# Design review: a nanobody against an Smr domain-containing protein

The starting design was a 115-residue nanobody (VHH), modelled against a patch of loops and strands on an Smr domain-containing protein from Alphaproteobacteria.

Target sequence: MRKLDLHDLTLEEAYDEFNEFINRAYSDNISKVEVITGKSGQIRREFPYWSENSHQIKYHEMSWHGGSFVIKIEKKF

Starting nanobody: QLQLVESGGGLVQAGGSMRLSCAASRNVSDFIVGWHRQAPGKQRELVAKISSVSTDYADSVKGRFTISRDNTKNTVYLQMNSLKVEDTAVYYCAAFDDRDGEDYWGQGTQVTVSS

In silico complex, binder last:
């Protein structure tokens, strides 16, 4: 599973990296990816909104530890 | 890398108590550490987790189970009181740290609660 680690980035950097990562995964027809946001902080709090606003994301689930999200990517047609 | 070894499982009668230990190969004070269990034919479920700032429990074990940590021994405990037959499962220790980005899992310890 492809992973993106955002936990030490600024909010602006994390958002840009997130969008680029999702776009690449969509273009490559990757079904699921993991995004590491950290256990707390602003990126962790903002991530659900970023995910819900992406047309390329079908759904997301928080991992048991709360430090990452597993994301289902929409199929490219 | 991080190795986790569970111990303390075995056979216990309903209403009894048991303490599980998860020995870590290095310091895990900055990790989120959790106890999970898997009963036969069921999915693995989170039972309890501990971080540097909080603990959290599954509803099915609240008030009966307590997670705790001794950082001087690199060990996390699960104290299980008022055990029920439905607590029968293999119990796994897991750990996560942002820097590693990986989940680490132990091999598990069997807990069997007899009626």

Numbering runs sequentially along each chain and follows no antibody scheme. All structures and binding effects here were computed, and would need experiments to confirm them.

The binder surrounded target Trp64 with Ile32 of CDR1, framework His36 and Ala94 of CDR3, while Lys49 of CDR2 hydrogen-bonded to that tryptophan's backbone. Further along CDR3, Phe96 lay against target His65 and Gly67, Asp98 hydrogen-bonded to the backbone of target Lys39, Glu102 formed a salt bridge with target Lys3, and Asp103 hydrogen-bonded to target Trp64 and His65.

Each design was compared with the best one so far, called the reference, beginning with this nanobody.

## 1. I32V

With I32V, the binder was predicted to bind the target more readily. Valine, one carbon smaller than isoleucine, touched the same target residues from CDR1: Lys39, Trp64 and His65. It may have fitted that space more comfortably, although the contacts alone did not explain the gain. This design became the reference.

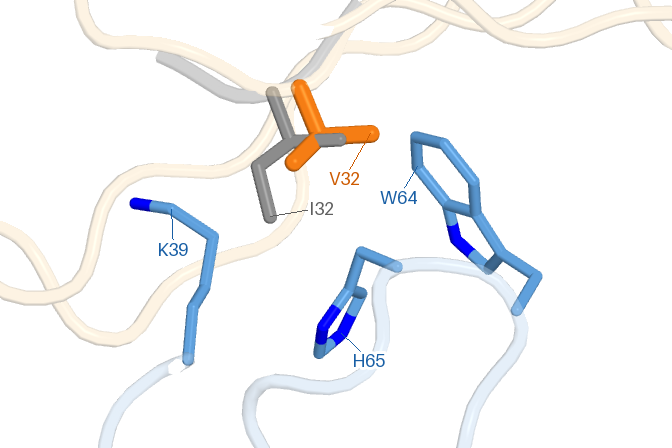
I32V beside target Lys39, Trp64 and His65, with the old side chain gray, the new one orange and target residues blue. Here and below, any dashes link polar atoms that lie close in one sampled model; the description keeps to bonds found in a majority of the models.

## 2. K49W, A94E and D97E

For K49W, A94E and D97E together, the computed effect was a large decrease in binding. In the reference, binder Lys49 and Ala94 had both met target Trp64, and Asp97 in CDR3 had formed a salt bridge with target Lys39. The variant could not be placed reliably. Bulk or buried charge beside Trp64 was a plausible cause, but no change was isolated, and none was kept.

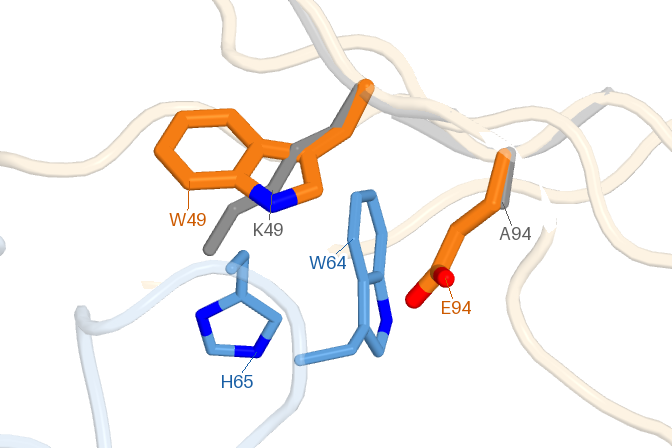
K49W and A94E laid onto the earlier design's pose, with target Trp64 and His65.

## 3. F96W, D100T and D103E

With F96W, D100T and D103E in CDR3, the binder outperformed the reference in predicted binding. Trp96 kept phenylalanine's contacts with target Lys39, His65 and Gly67, reached Trp64, and hydrogen-bonded to His65. Thr100 grazed target Asp5 and His7, where aspartate had made no lasting contact. Glu103 kept the hydrogen bond to target Trp64 but lost the one to His65, and the backbone of binder Arg99 gained one to target His7.

The broader ring may have helped, but the three changes shared the credit and all entered the reference.

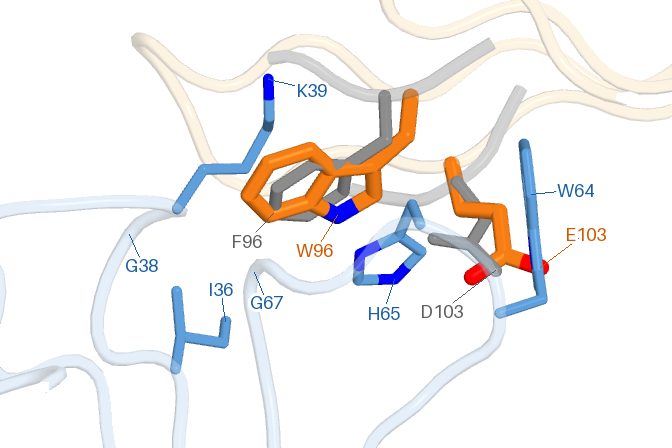
F96W and D103E with target Ile36, Lys39, Trp64, His65 and Gly67.

## 4. V32W

Once V32W was introduced, the modelled interaction weakened sharply. Trp32 met the same target residues as valine, but CDR3 lost the hydrogen bonds from Asp98 to target Lys39 and from Arg99 to target His7, while Asp98 gained a salt bridge with that lysine. The large ring probably disturbed the seating of the neighbouring loop. Val32 stayed.

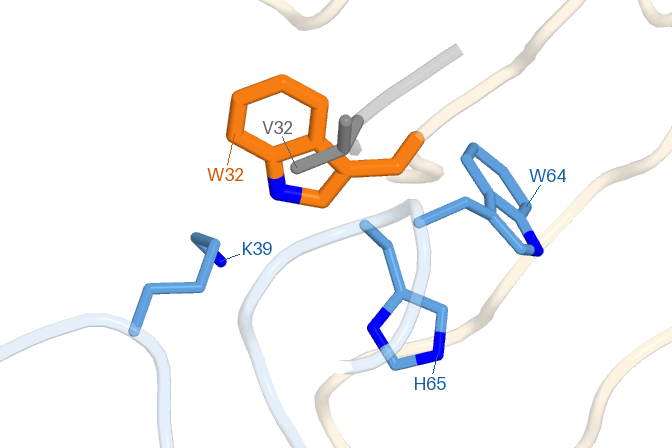
V32W with target Lys39, Trp64 and His65.

## 5. V32I and W96Y

The next design combined V32I and W96Y, and its predicted affinity was lower than the reference's. Ile32 kept valine's partners, whereas Tyr96 lost the contact with target Lys39 and the hydrogen bond to His65. Binder Glu103 also came near the like-charged target Glu34. Isoleucine had already fared worse than valine, so tyrosine could not take the blame alone. Neither was kept.

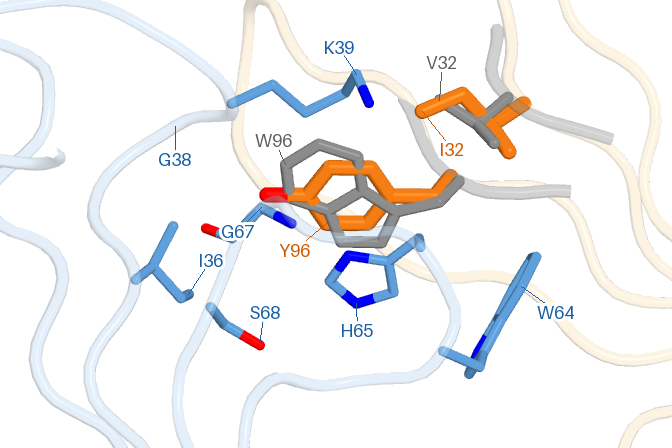
W96Y and V32I with target Lys39, Trp64, His65, Gly67 and their neighbours.

## 6. G34S, S51T and A94M

The predicted grip of the variant carrying G34S, S51T and A94M loosened greatly, and no dependable binding arrangement emerged. Binder Gly34 in CDR1 had only brushed target Trp64, Ala94 had rested against it, and Ser51 in CDR2 had just reached target Lys39. Enlarging two residues beside the same tryptophan may have crowded it out, though the effects could not be separated. The reference stood.

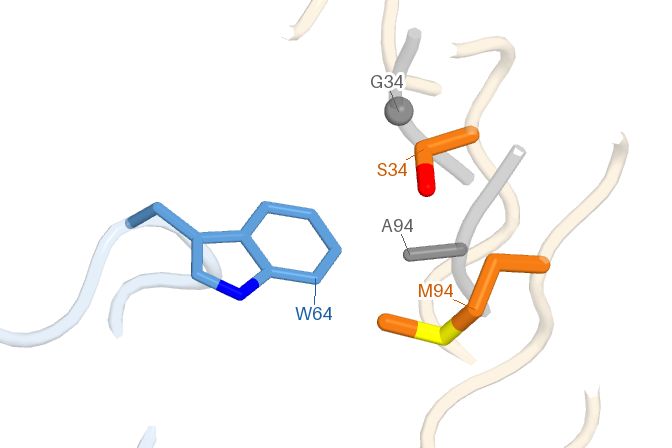
A94M and G34S with target Trp64.

## 7. A94F, W96L and D98Q

Carrying A94F, W96L and D98Q in CDR3, the binder was expected to bind far less readily. The changes enlarged the alanine beside target Trp64, removed the aromatic ring against His65 and Gly67, and neutralised the aspartate that had bonded to the Lys39 backbone. Any of these could have mattered, and the complex was too uncertain to show new contacts. All were dropped.

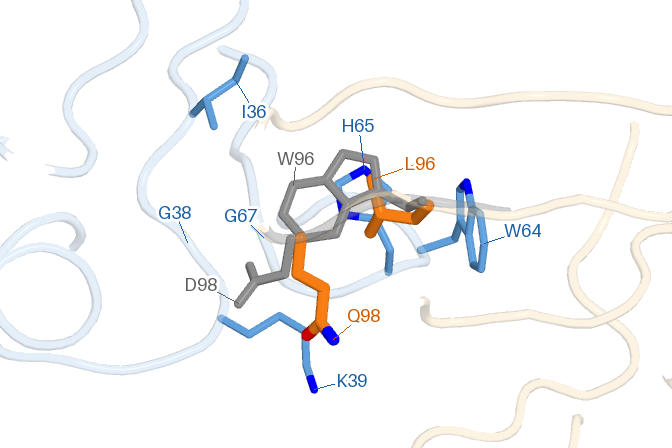
W96L and D98Q laid onto the earlier design's pose, with target Gly38, Lys39, Trp64, His65 and Gly67.

## 8. W96S

For W96S alone, the computed result was a decrease in binding. Serine still touched and hydrogen-bonded to target His65, but no longer reached Lys39, Trp64 or Gly67. Elsewhere in CDR3, Asp98, Arg99 and Glu103 lost hydrogen bonds, and new contacts from Asp98, Thr100 and Gly101 did not compensate. This suggested that tryptophan's broad surface supplied something a hydrogen bond alone could not. Trp96 stayed.

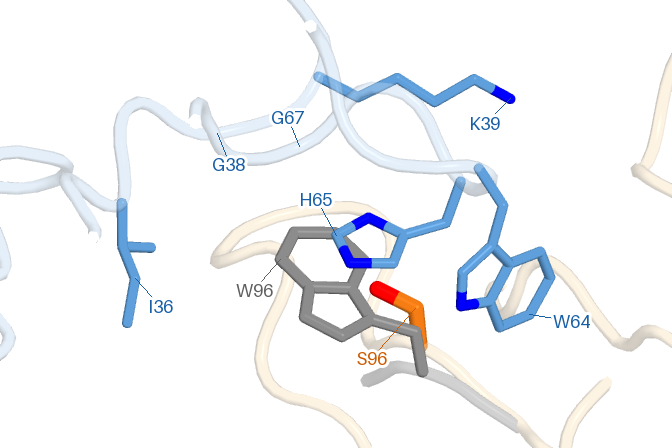
W96S with target Lys39, Trp64, His65, Gly67 and their neighbours.

## 9. D56T

With D56T in place, the binder roughly matched the reference in predicted binding. Neither residue at this CDR2 position made a lasting contact with the target, which probably explained why removing the charge mattered so little. Asp56 was retained.

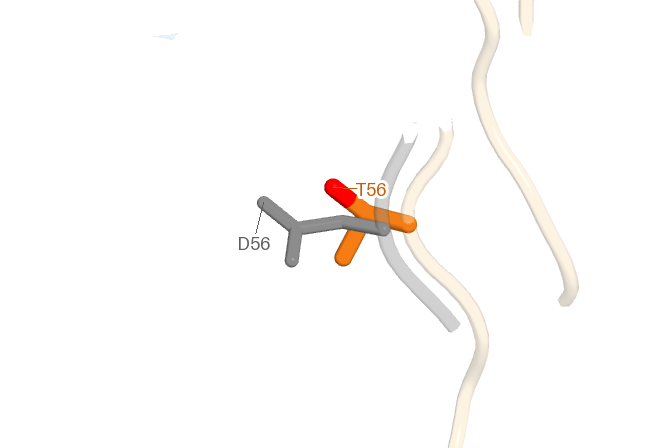
D56T, with no target residue close enough to be drawn.

## 10. V32T

Once V32T was introduced, the modelled interaction persisted at about the same strength. Threonine resembles valine in shape but carries a hydroxyl. It stayed against target His65 and hydrogen-bonded to Lys39, while giving up packing with Lys39 and Trp64. Binder Asp98 also lost its hold on Lys39. The gain and losses seemed to cancel, and Val32 remained.

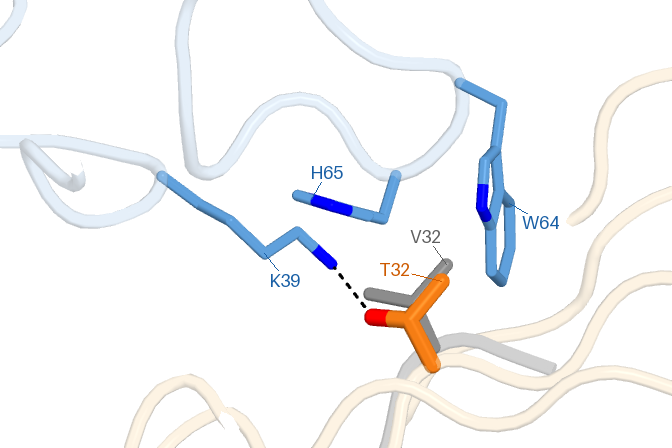
V32T with target Lys39, Trp64 and His65.

## 11. G34V

G34V came next, and predicted affinity fell far below that of the reference. The binder's glycine had lain at the edge of contact with target Trp64, and with valine there, no trustworthy placement was found. A branched side chain was probably too large for the gap. The change was discarded.

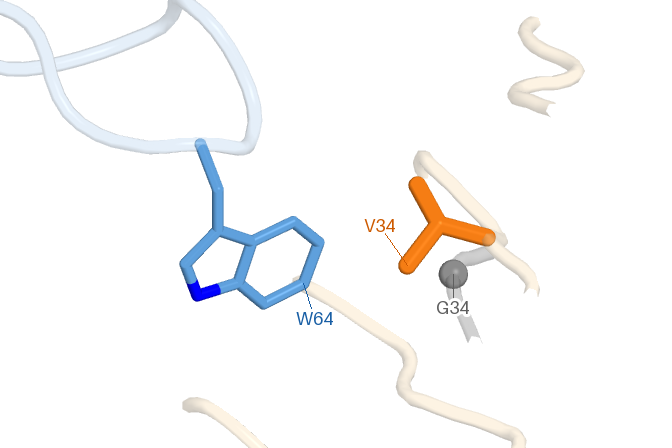
G34V with target Trp64.

## 12. G34A

The predicted grip of the G34A variant tightened. Alanine's methyl group settled against target Trp64, which glycine had scarcely touched. Read alongside the valine result, this suggested a cavity with room for a methyl and little more. Binder Glu103 lay near target Glu34, but that pairing had also appeared in designs 5, 9 and 10 and did not track the outcome. Ala34 joined the reference.

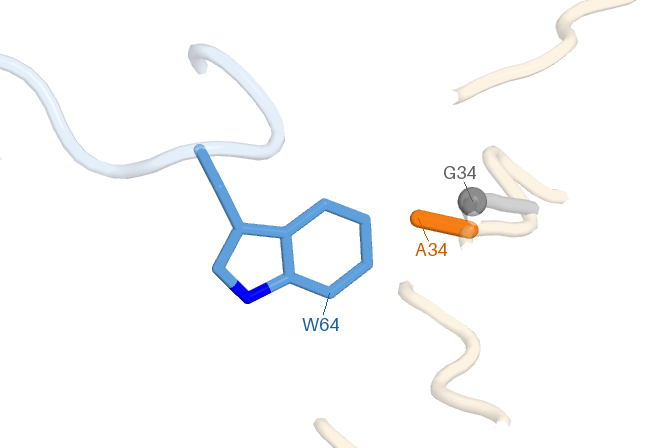
G34A with target Trp64.

## 13. S51D and S52G

With S51D and S52G in CDR2, the binder was predicted to bind more readily. Ser51 had only skimmed target Lys39, whereas Asp51 formed a salt bridge with it. Position 52 had no stable target contact before or after. Charge pairing was the likelier explanation, although glycine's flexibility could have helped the loop present the aspartate. Both were carried forward.

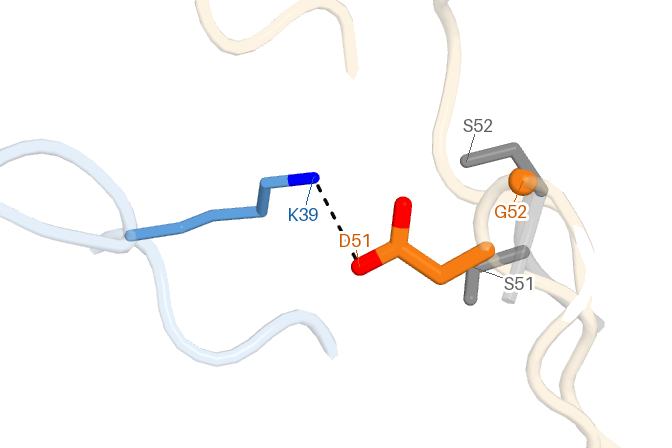
S51D and S52G with target Lys39.

## 14. W96S, R99S and E103Y

For W96S, R99S and E103Y, the calculation gave a large decrease in binding. In the reference's CDR3, Trp96 by then lay against target Ile36, Trp64, His65 and Gly67, the Arg99 backbone bonded to target His7, and Glu103 hydrogen-bonded to Trp64 and His65. The variant had no reliable position on the target. W96S alone had cost less in an earlier reference, so the other changes may have compounded the loss. None was kept.

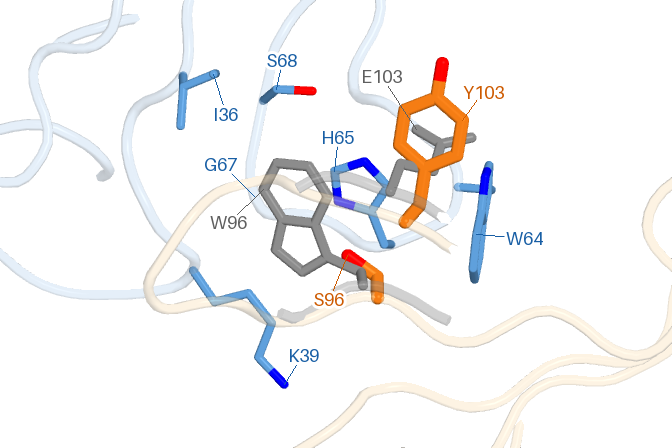
W96S and E103Y with target Ile36, Trp64, His65, Gly67 and their neighbours.

## 15. D51Q and R99F

With D51Q and R99F in place, the binder fell short of the reference in predicted binding. Gln51 touched and hydrogen-bonded to target Lys39 but could not form a salt bridge. Phe99 preserved the bond to target His7, which came from the binder's backbone. The lost charge pair was the more visible cause, though a cost from replacing arginine could not be excluded. The reference was unchanged.

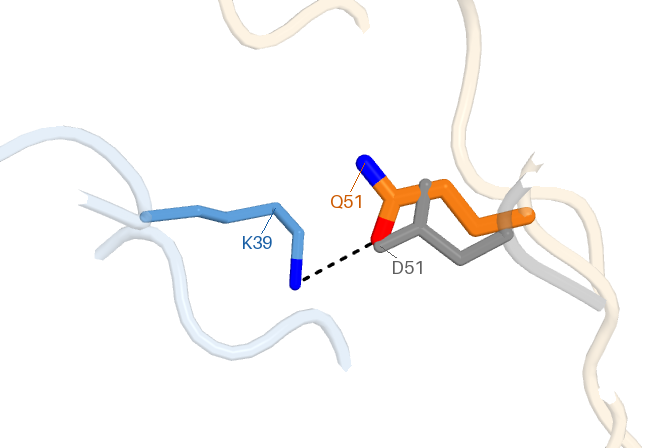
D51Q with target Lys39.

## 16. W96F

Once W96F was introduced, the modelled interaction weakened. Phenylalanine still met target Trp64, His65 and Gly67 but did not reach Ile36, and binder Glu103 lost its hydrogen bond to Trp64. This single change supported the inference that tryptophan's larger ring covered the patch better. Trp96 was retained.

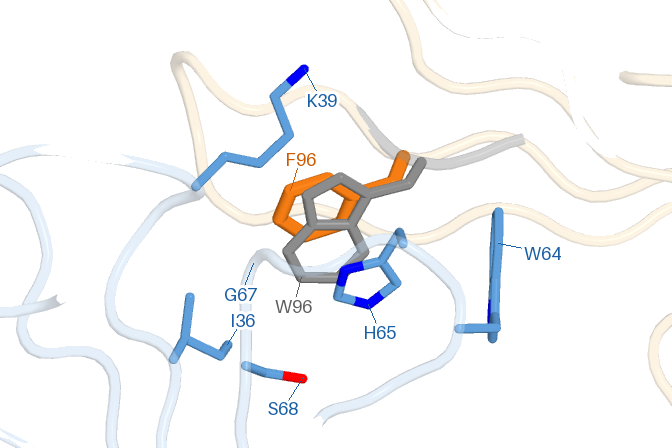
W96F with target Ile36, Trp64, His65, Gly67 and their neighbours.

## The resulting design

Design 13 was the best overall, with far better predicted binding than the start and a confidently modelled interface. It carried I32V, G34A, S51D, S52G, F96W, D100T and D103E.

Final nanobody: QLQLVESGGGLVQAGGSMRLSCAASRNVSDFVVAWHRQAPGKQRELVAKIDGVSTDYADSVKGRFTISRDNTKNTVYLQMNSLKVEDTAVYYCAAWDDRTGEEYWGQGTQVTVSS

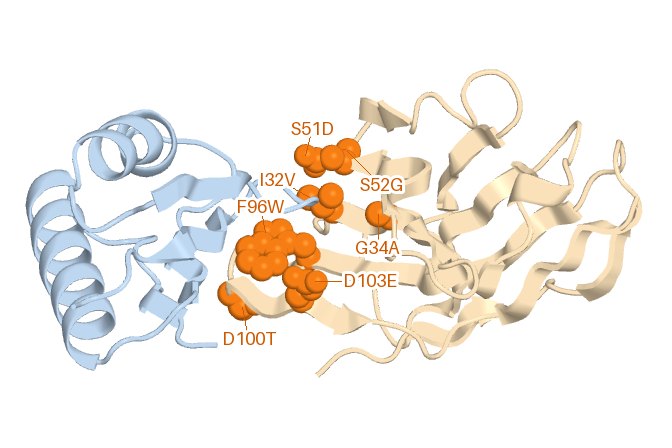
The whole final complex, with the target pale blue, the binder pale orange and side chains that differ from the start as orange spheres.

## What this target wants from a binder

The predictions favored a close fit around target Trp64 and His65. On the binder, that meant a small branched residue at 32 (valine, with threonine about equal), alanine at 34, and tryptophan at 96, which beat both phenylalanine and serine. Binder His36, Lys49, Ala94 and the hydrogen-bonding Glu103 completed the site, although none was tested alone.

Near target Lys39, the favored designs carried acidic residues: Asp51, introduced with Gly52, paired with the lysine's charge, and Asp98 bonded to its backbone. Binder position 99 held target His7 through its own backbone, with either arginine or phenylalanine.

The predictions argued against bulk at binder position 32, a side chain as large as valine at 34, and a smaller one at 96. Neutralising Asp51 and enlarging Ala94 also looked worth avoiding, though that evidence came only from combined changes.